A nanobody at the surface of Fdx4

The starting design was a 115-residue nanobody that sat against helices and loops of its target, Fdx4 from Desulfobacteraceae, using its framework, CDR2 and CDR3. None of the binders described here was made or tested; structures and binding effects alike were computed.

Target sequence: MSFFITKECTGCMACLLICPSQAIKGEKKEPHTIQDELCIDCGACGRVCAFQAVLDNFGDIASRIPKKDWDRPVFNLDTCISCNICTDTCPTNALESKLQKPKNLHTYPWLAREKDCIACGFCALECPVDAIEMKKENEGI

Starting nanobody: QVQLQESGGGLVQPGGSLRLSCAASGSIHTINSMGWYRQPPGKQREWVATIYKGGRTIYADSVKGRFAISRDNAKNTVYLQMNDLKPEDTAVYYCNARMRYSKSWGQGTQVTVSS

Backbone model:
Amino acid sequence: MSFFITKECTGCMACLLICPSQAIKGEKKEPHTIQDELCIDCGACGRVCAFQAVLDNFGDIASRIPKKDWDRPVFNLDTCISCNICTDTCPTNALESKLQKPKNLHTYPWLAREKDCIACGFCALECPVDAIEMKKENEGI
Amino acid sequence: QVQLQESGGGLVQPGGSLRLSCAASGSIHTINSMGWYRQPPGKQREWVATIYKGGRTIYADSVKGRFAISRDNAKNTVYLQMNDLKPEDTAVYYCNARMRYSKSWGQGTQVTVSS
């Protein structure tokens, strides 16, 4: 089951504008719909909906979360194998790789464009060595 | 929920080959990637190879060029072809599936590379 927009949608367009796969259709002030075949299950539409009009892929009402409270990827560079999977999988291209260790020619990921991050967690999910943890900005590293 | 069943382990001489299989059942449409991990005797489990939903594969440096991961979508089965096996490849091999918010593990299959 993909994410679903209910009749409670007011047509505010927040979900349409943030959807990284352009899976959402609708006109201003009219209920929007999600095209299942284009949805990547990132959850961004639910996190921005102020009207509780989005059901998650379990059928539960998704809660709005202010962007300042979204989890962000935190990278353990000791565990990381420099495979670039996380950078390649990011649906908004919010990650880059750069040299981060002296005398080490491997590049390592970092959150280069935090404002583009939609807190989907795909980078952490897809990391084969679990070098990425999704944490709130204020919860310590 | 996803269940994984490994098979294909065994005893092989150095330089030999084995093919491991991992059959997935249950909510298989929720799987984003499948992979193989191994636990050598007395050591921690380590990553071996992963195949992603789109077909991209990635390997640990220790197995590149010797191991190949592949998938048969009709059978919901992932394979690990292991060639040019070395004694250090001796381990219990585990199949893993990664879903959006969870992981599933198989029970493991023993691979022993010995003269």

Residues are numbered sequentially along each chain, not by an antibody scheme. In the binder's framework, Tyr37 hydrogen-bonded to the backbone of target Pro128, and Trp47 lay against target Ile81, Pro128 and Val129. CDR2 covered target Cys83, Ile85, Asp88 and Glu126, while Arg98 and Lys103 of CDR3 formed salt bridges with target Asp130. Each trial mutated the best design so far, called the parent sequence.

The first trial combined Arg56→Ile, Arg100→Asn and Lys103→Pro, and was predicted to weaken binding. Arg56 and Lys103 had paired with target Asp88 and Asp130, respectively, and Arg100 had rested on target Phe122. The variant could not be placed reliably. Lost charge pairing may have contributed, but no single mutation could be blamed.

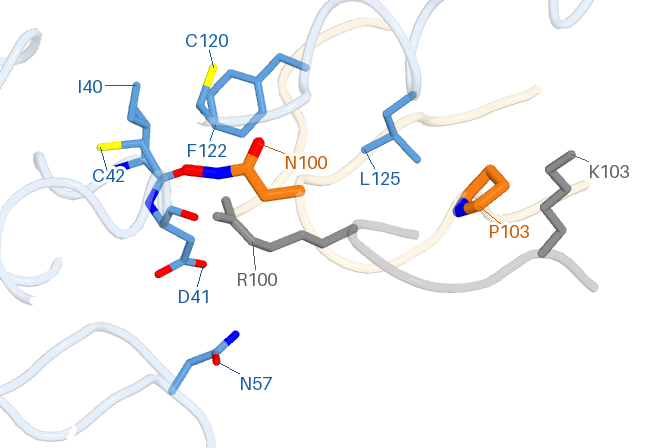
Arg100→Asn and Lys103→Pro near target Asp41, Phe122 and Leu125, with old side chains gray, new ones orange and target residues blue. Each close-up shows one of several predicted models, with close polar atoms joined by dashes; the text follows the consensus of the predictions, so the two can differ.

The Lys103→Tyr variant was predicted to be a far worse binder than the parent sequence. It too had no dependable pose. A neutral ring cannot replace lysine's salt bridge to target Asp130, which suggested that this pairing mattered.

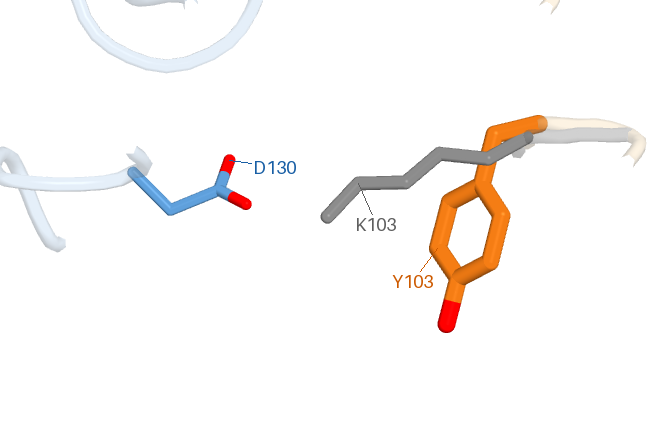
Lys103→Tyr laid onto the parent's pose, beside target Asp130.

Relative to the parent sequence, Tyr52→His seemed to disfavor complex formation in the model. Tyrosine had lain against target Ile85 and Glu126 and hydrogen-bonded to the latter's backbone. The histidine variant's placement was too uncertain to explain the loss, and the starting design remained the parent.

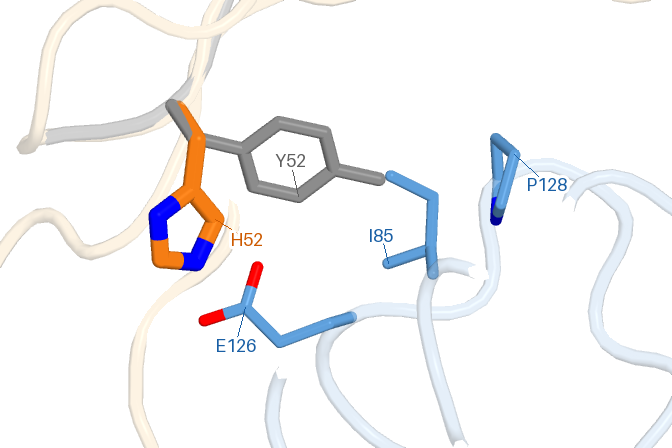
Tyr52→His laid onto the parent's pose, near target Ile85, Glu126 and Pro128.

Per the model, Tyr52→Met, Arg56→His and Ile58→Phe together probably enhanced recognition greatly, and this variant became the parent sequence. Met52 gave up tyrosine's hydrogen bond and only grazed the target. His56 replaced the salt bridge to target Asp88 with a hydrogen bond and close packing. Where Ile58 had touched target Cys83, Phe58 covered Ile85 and Asp88.

Elsewhere, binder Ser33 gained a hydrogen bond to target Glu126, Tyr37 settled against target Pro128, and Trp47 exchanged target Val129 for Cys83. The whole face may have seated better, although this trial could not divide the credit among the mutations.

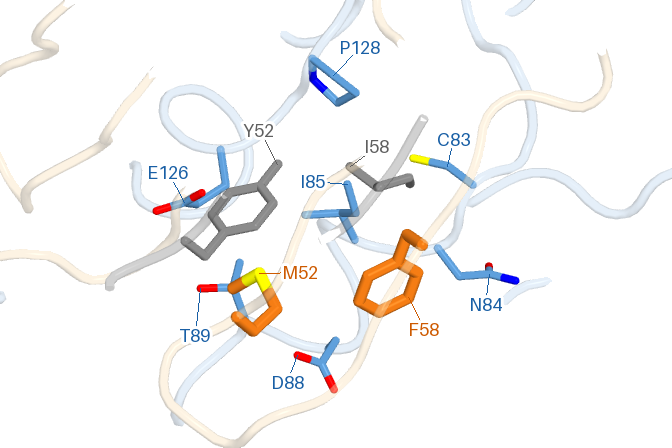
Ile58→Phe and Tyr52→Met near target Cys83, Ile85, Asp88 and Glu126.

Carrying Ser33→Thr, the modelled complex appeared less stable than that of the parent sequence. Threonine kept the hydrogen bond to target Glu126 and added packing against it, while binder Met52 gained contact with target Ile85. These contacts did not explain the decline.

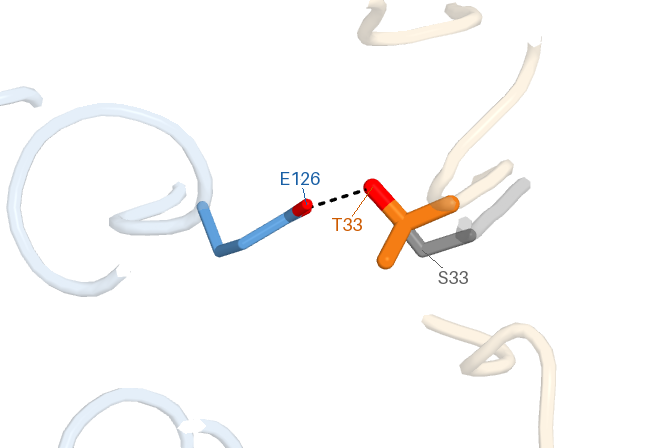
Ser33→Thr beside target Glu126.

Ser33→Gly was expected to weaken binding severely. Glycine has no hydroxyl to offer target Glu126, and no reliable pose emerged. The missing hydrogen bond, perhaps with a looser backbone, was a plausible cause.

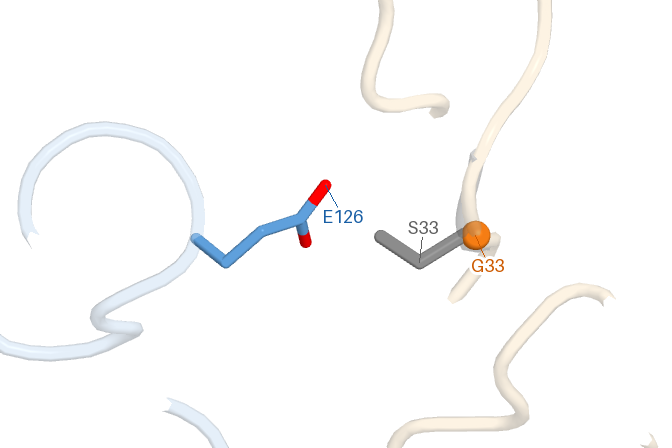
Ser33→Gly laid onto the parent's pose, beside target Glu126.

The Phe58→Val variant was computed to be a far worse binder than the parent sequence. Valine still touched target Ile85 but no longer reached Asp88, and binder His56 also lost its packing against that aspartate. A short, branched side chain apparently could not span the patch that the ring had covered.

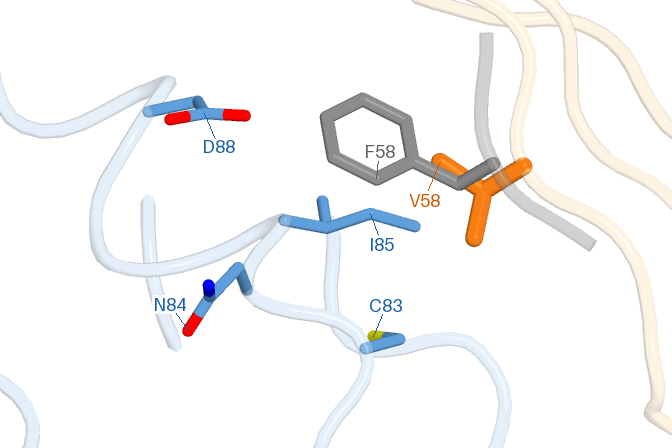
Phe58→Val near target Ile85 and Asp88.

Arg100→His seemed to leave predicted complex formation about the same and was not kept. Histidine retained contact with target Phe122, reached Ile40 and Asp41, and hydrogen-bonded to the Ile40 backbone. Binder Asn32 also gained a hydrogen bond to target Thr89, yet the added contacts brought no evident advantage.

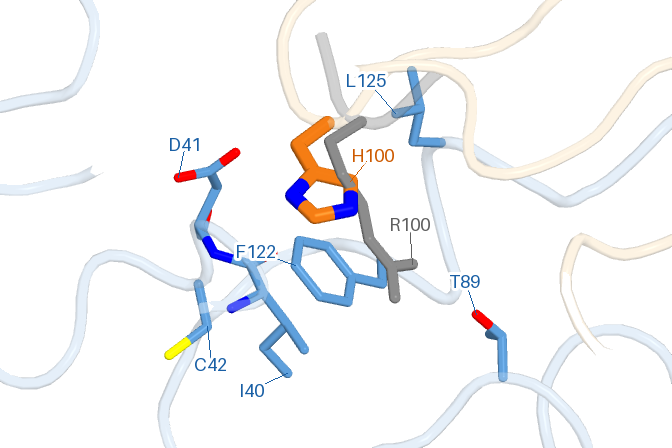
Arg100→His near target Ile40, Asp41 and Phe122.

Per the model, Arg100→Pro probably enhanced recognition, and it was carried forward. Proline kept arginine's contact with target Phe122 and added Asp41, while binder Met52 came against target Thr89. Since histidine had reached Asp41 without benefit, the gain may have come from proline's ring restraining CDR3 in a suitable shape.

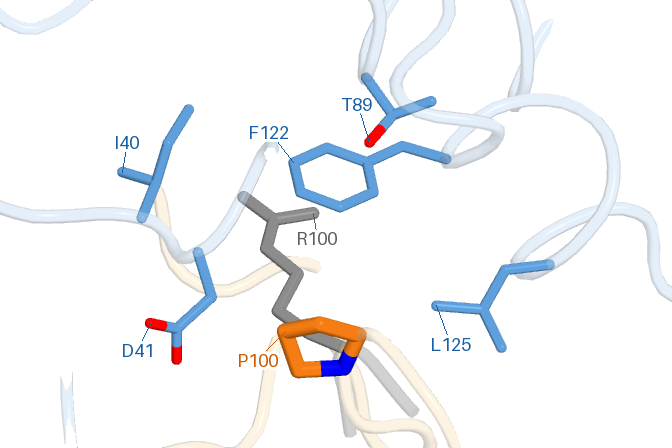
Arg100→Pro near target Asp41, Thr89 and Phe122.

With Tyr101→Leu, the computed complex appeared less stable than that of the new parent sequence. Tyrosine had hydrogen-bonded to the backbone of target Asp41 and leaned on target Asn57; leucine touched the target's Phe58 instead. The hydrophobic contact seemed a poor exchange for the polar anchor.

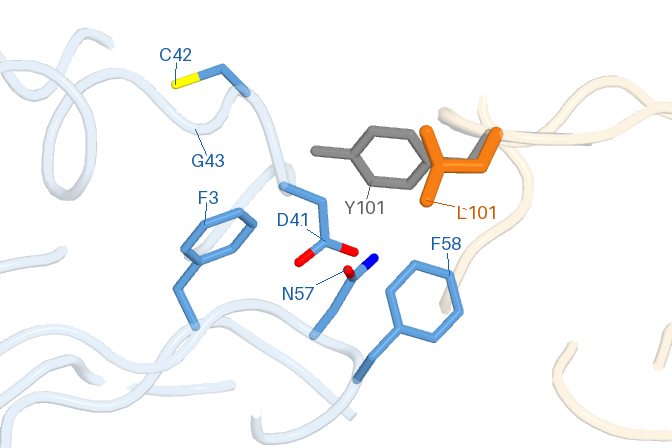
Tyr101→Leu near target Asp41, Asn57 and Phe58.

The binder mutation Phe58→His was predicted to weaken binding. Histidine preserved the contacts with target Ile85 and Asp88, added Asn84, and hydrogen-bonded to Asp88 and the Cys83 backbone. A polar ring must shed water to enter an interface, and the new bonds may not have repaid that cost.

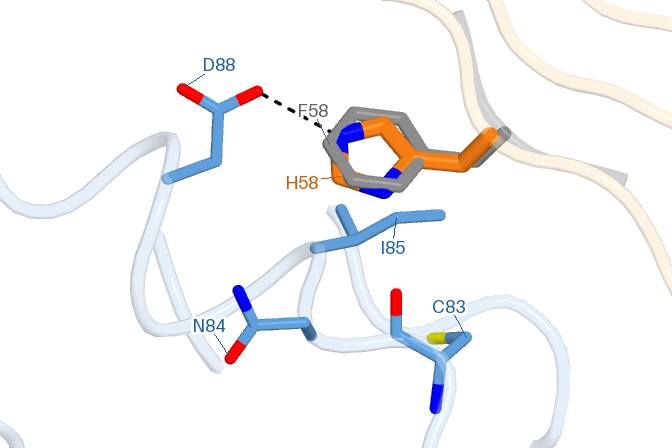
Phe58→His near target Cys83, Asn84, Ile85 and Asp88.

The Asn32→Arg variant was predicted to be a better binder than the parent sequence and replaced it. Asparagine had simply rested against target Glu126. Arginine formed a salt bridge with that glutamate, hydrogen-bonded to target Thr89 and lay against target Phe122. Its reach and charge apparently outweighed the contacts that binder Met52 lost with Thr89 and binder Pro100 lost with Phe122.

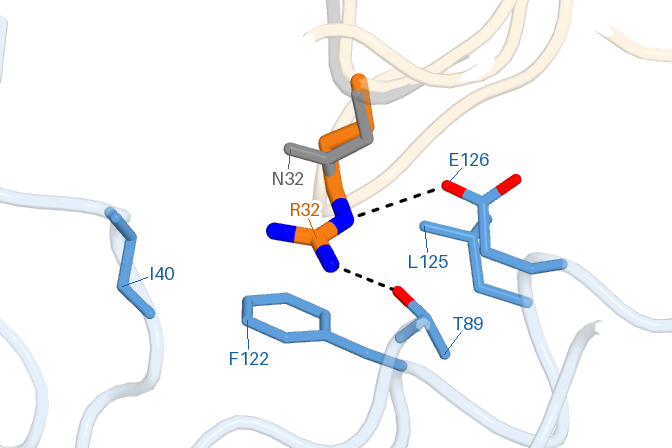
Asn32→Arg near target Thr89, Phe122 and Glu126.

Per the model, the reversion Met52→Tyr probably impaired recognition severely. Methionine had touched target Glu126, whereas tyrosine also met Ile85 and Thr89. However, binder Thr50 lost contact with target Ile85, and Tyr101 lost its hydrogen bond to target Asp41. The rigid ring may have shifted the remodelled interface enough to disturb even CDR3.

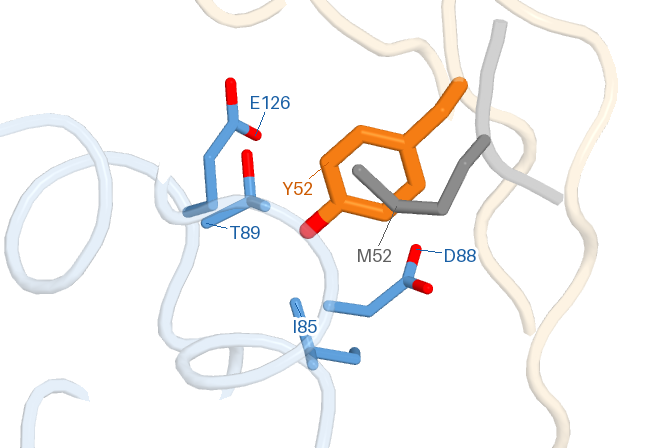
Met52→Tyr near target Ile85, Thr89 and Glu126.

Carrying Ser33→Thr, now next to Arg32, the modelled complex appeared less stable than that of the parent sequence. This time threonine touched target Glu126 without hydrogen-bonding to it. Binder Met52 moved from target Glu126 to Ile85, Arg32 gained packing against that glutamate, and Arg98 gained a salt bridge to target Asp130. Taken together, the threonine trials suggested that an extra methyl group was poorly tolerated whether or not the hydrogen bond survived.

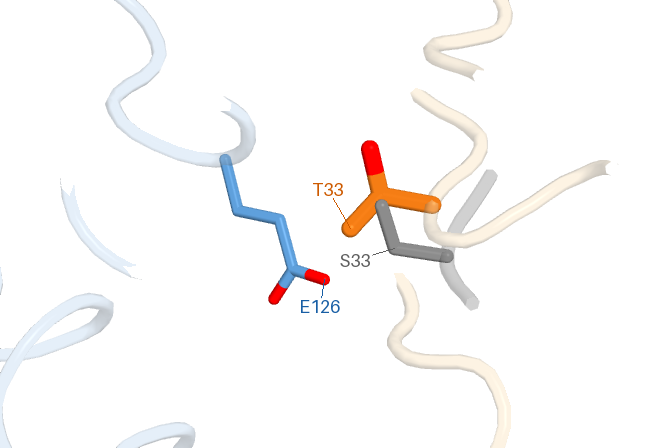
Ser33→Thr with target Glu126.

Met99→Gln was expected to leave binding essentially unchanged and was not kept. Either side chain merely brushed target Leu125, which probably explained the indifference. Binder Arg32 gained a hydrogen bond to the backbone of target Thr89, and Pro100 regained target Phe122, without apparent benefit.

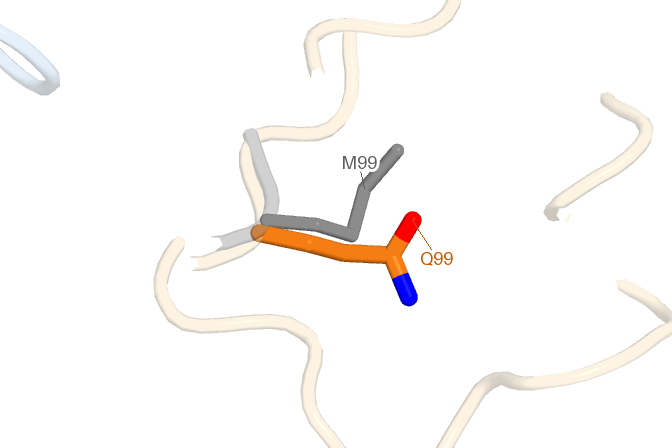
Met99→Gln, with no target residue close enough to be drawn.

The best design overall carried Asn32→Arg, Tyr52→Met, Arg56→His, Ile58→Phe and Arg100→Pro. It was predicted to bind far better than the starting nanobody, and its interface was modelled with confidence.

Final nanobody: QVQLQESGGGLVQPGGSLRLSCAASGSIHTIRSMGWYRQPPGKQREWVATIMKGGHTFYADSVKGRFAISRDNAKNTVYLQMNDLKPEDTAVYYCNARMPYSKSWGQGTQVTVSS

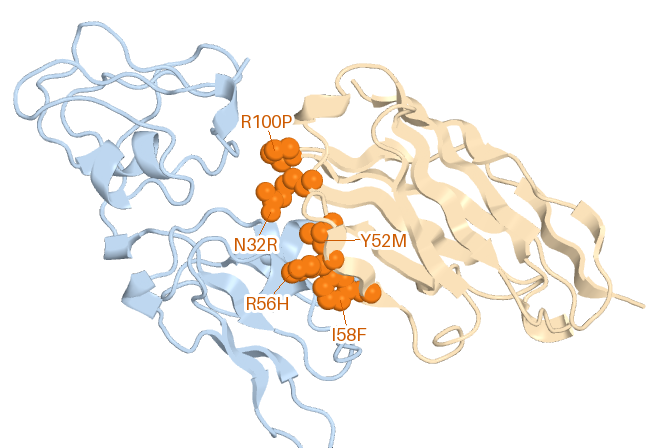
The whole final complex, with the target pale blue, the binder pale orange and the side chains that differ from the start as orange spheres.

The predictions favored a binder that met the acidic residues of Fdx4 with positive charges and hydrogen bonds: Arg32 and a small Ser33 for target Glu126, and Lys103 for target Asp130. His56 served target Asp88, though its contribution was never isolated. Around target Ile85 and Asp88 they favored a nonpolar aromatic ring at binder position 58, with flexible methionine nearby at 52. In CDR3 they favored proline at 100 and a hydrogen-bonding tyrosine at 101, both facing target Asp41. Binder Tyr37, Trp47, Thr50 and Arg98 completed the interface but were never varied.

The changes to avoid were glycine or threonine at 33, valine or histidine at 58, leucine at 101 and tyrosine at 103. At 52, histidine was disfavored in the starting design and tyrosine in the remodelled one. Added contacts alone were a poor guide to predicted binding, which seemed to depend more on the size, charge and flexibility suited to each site.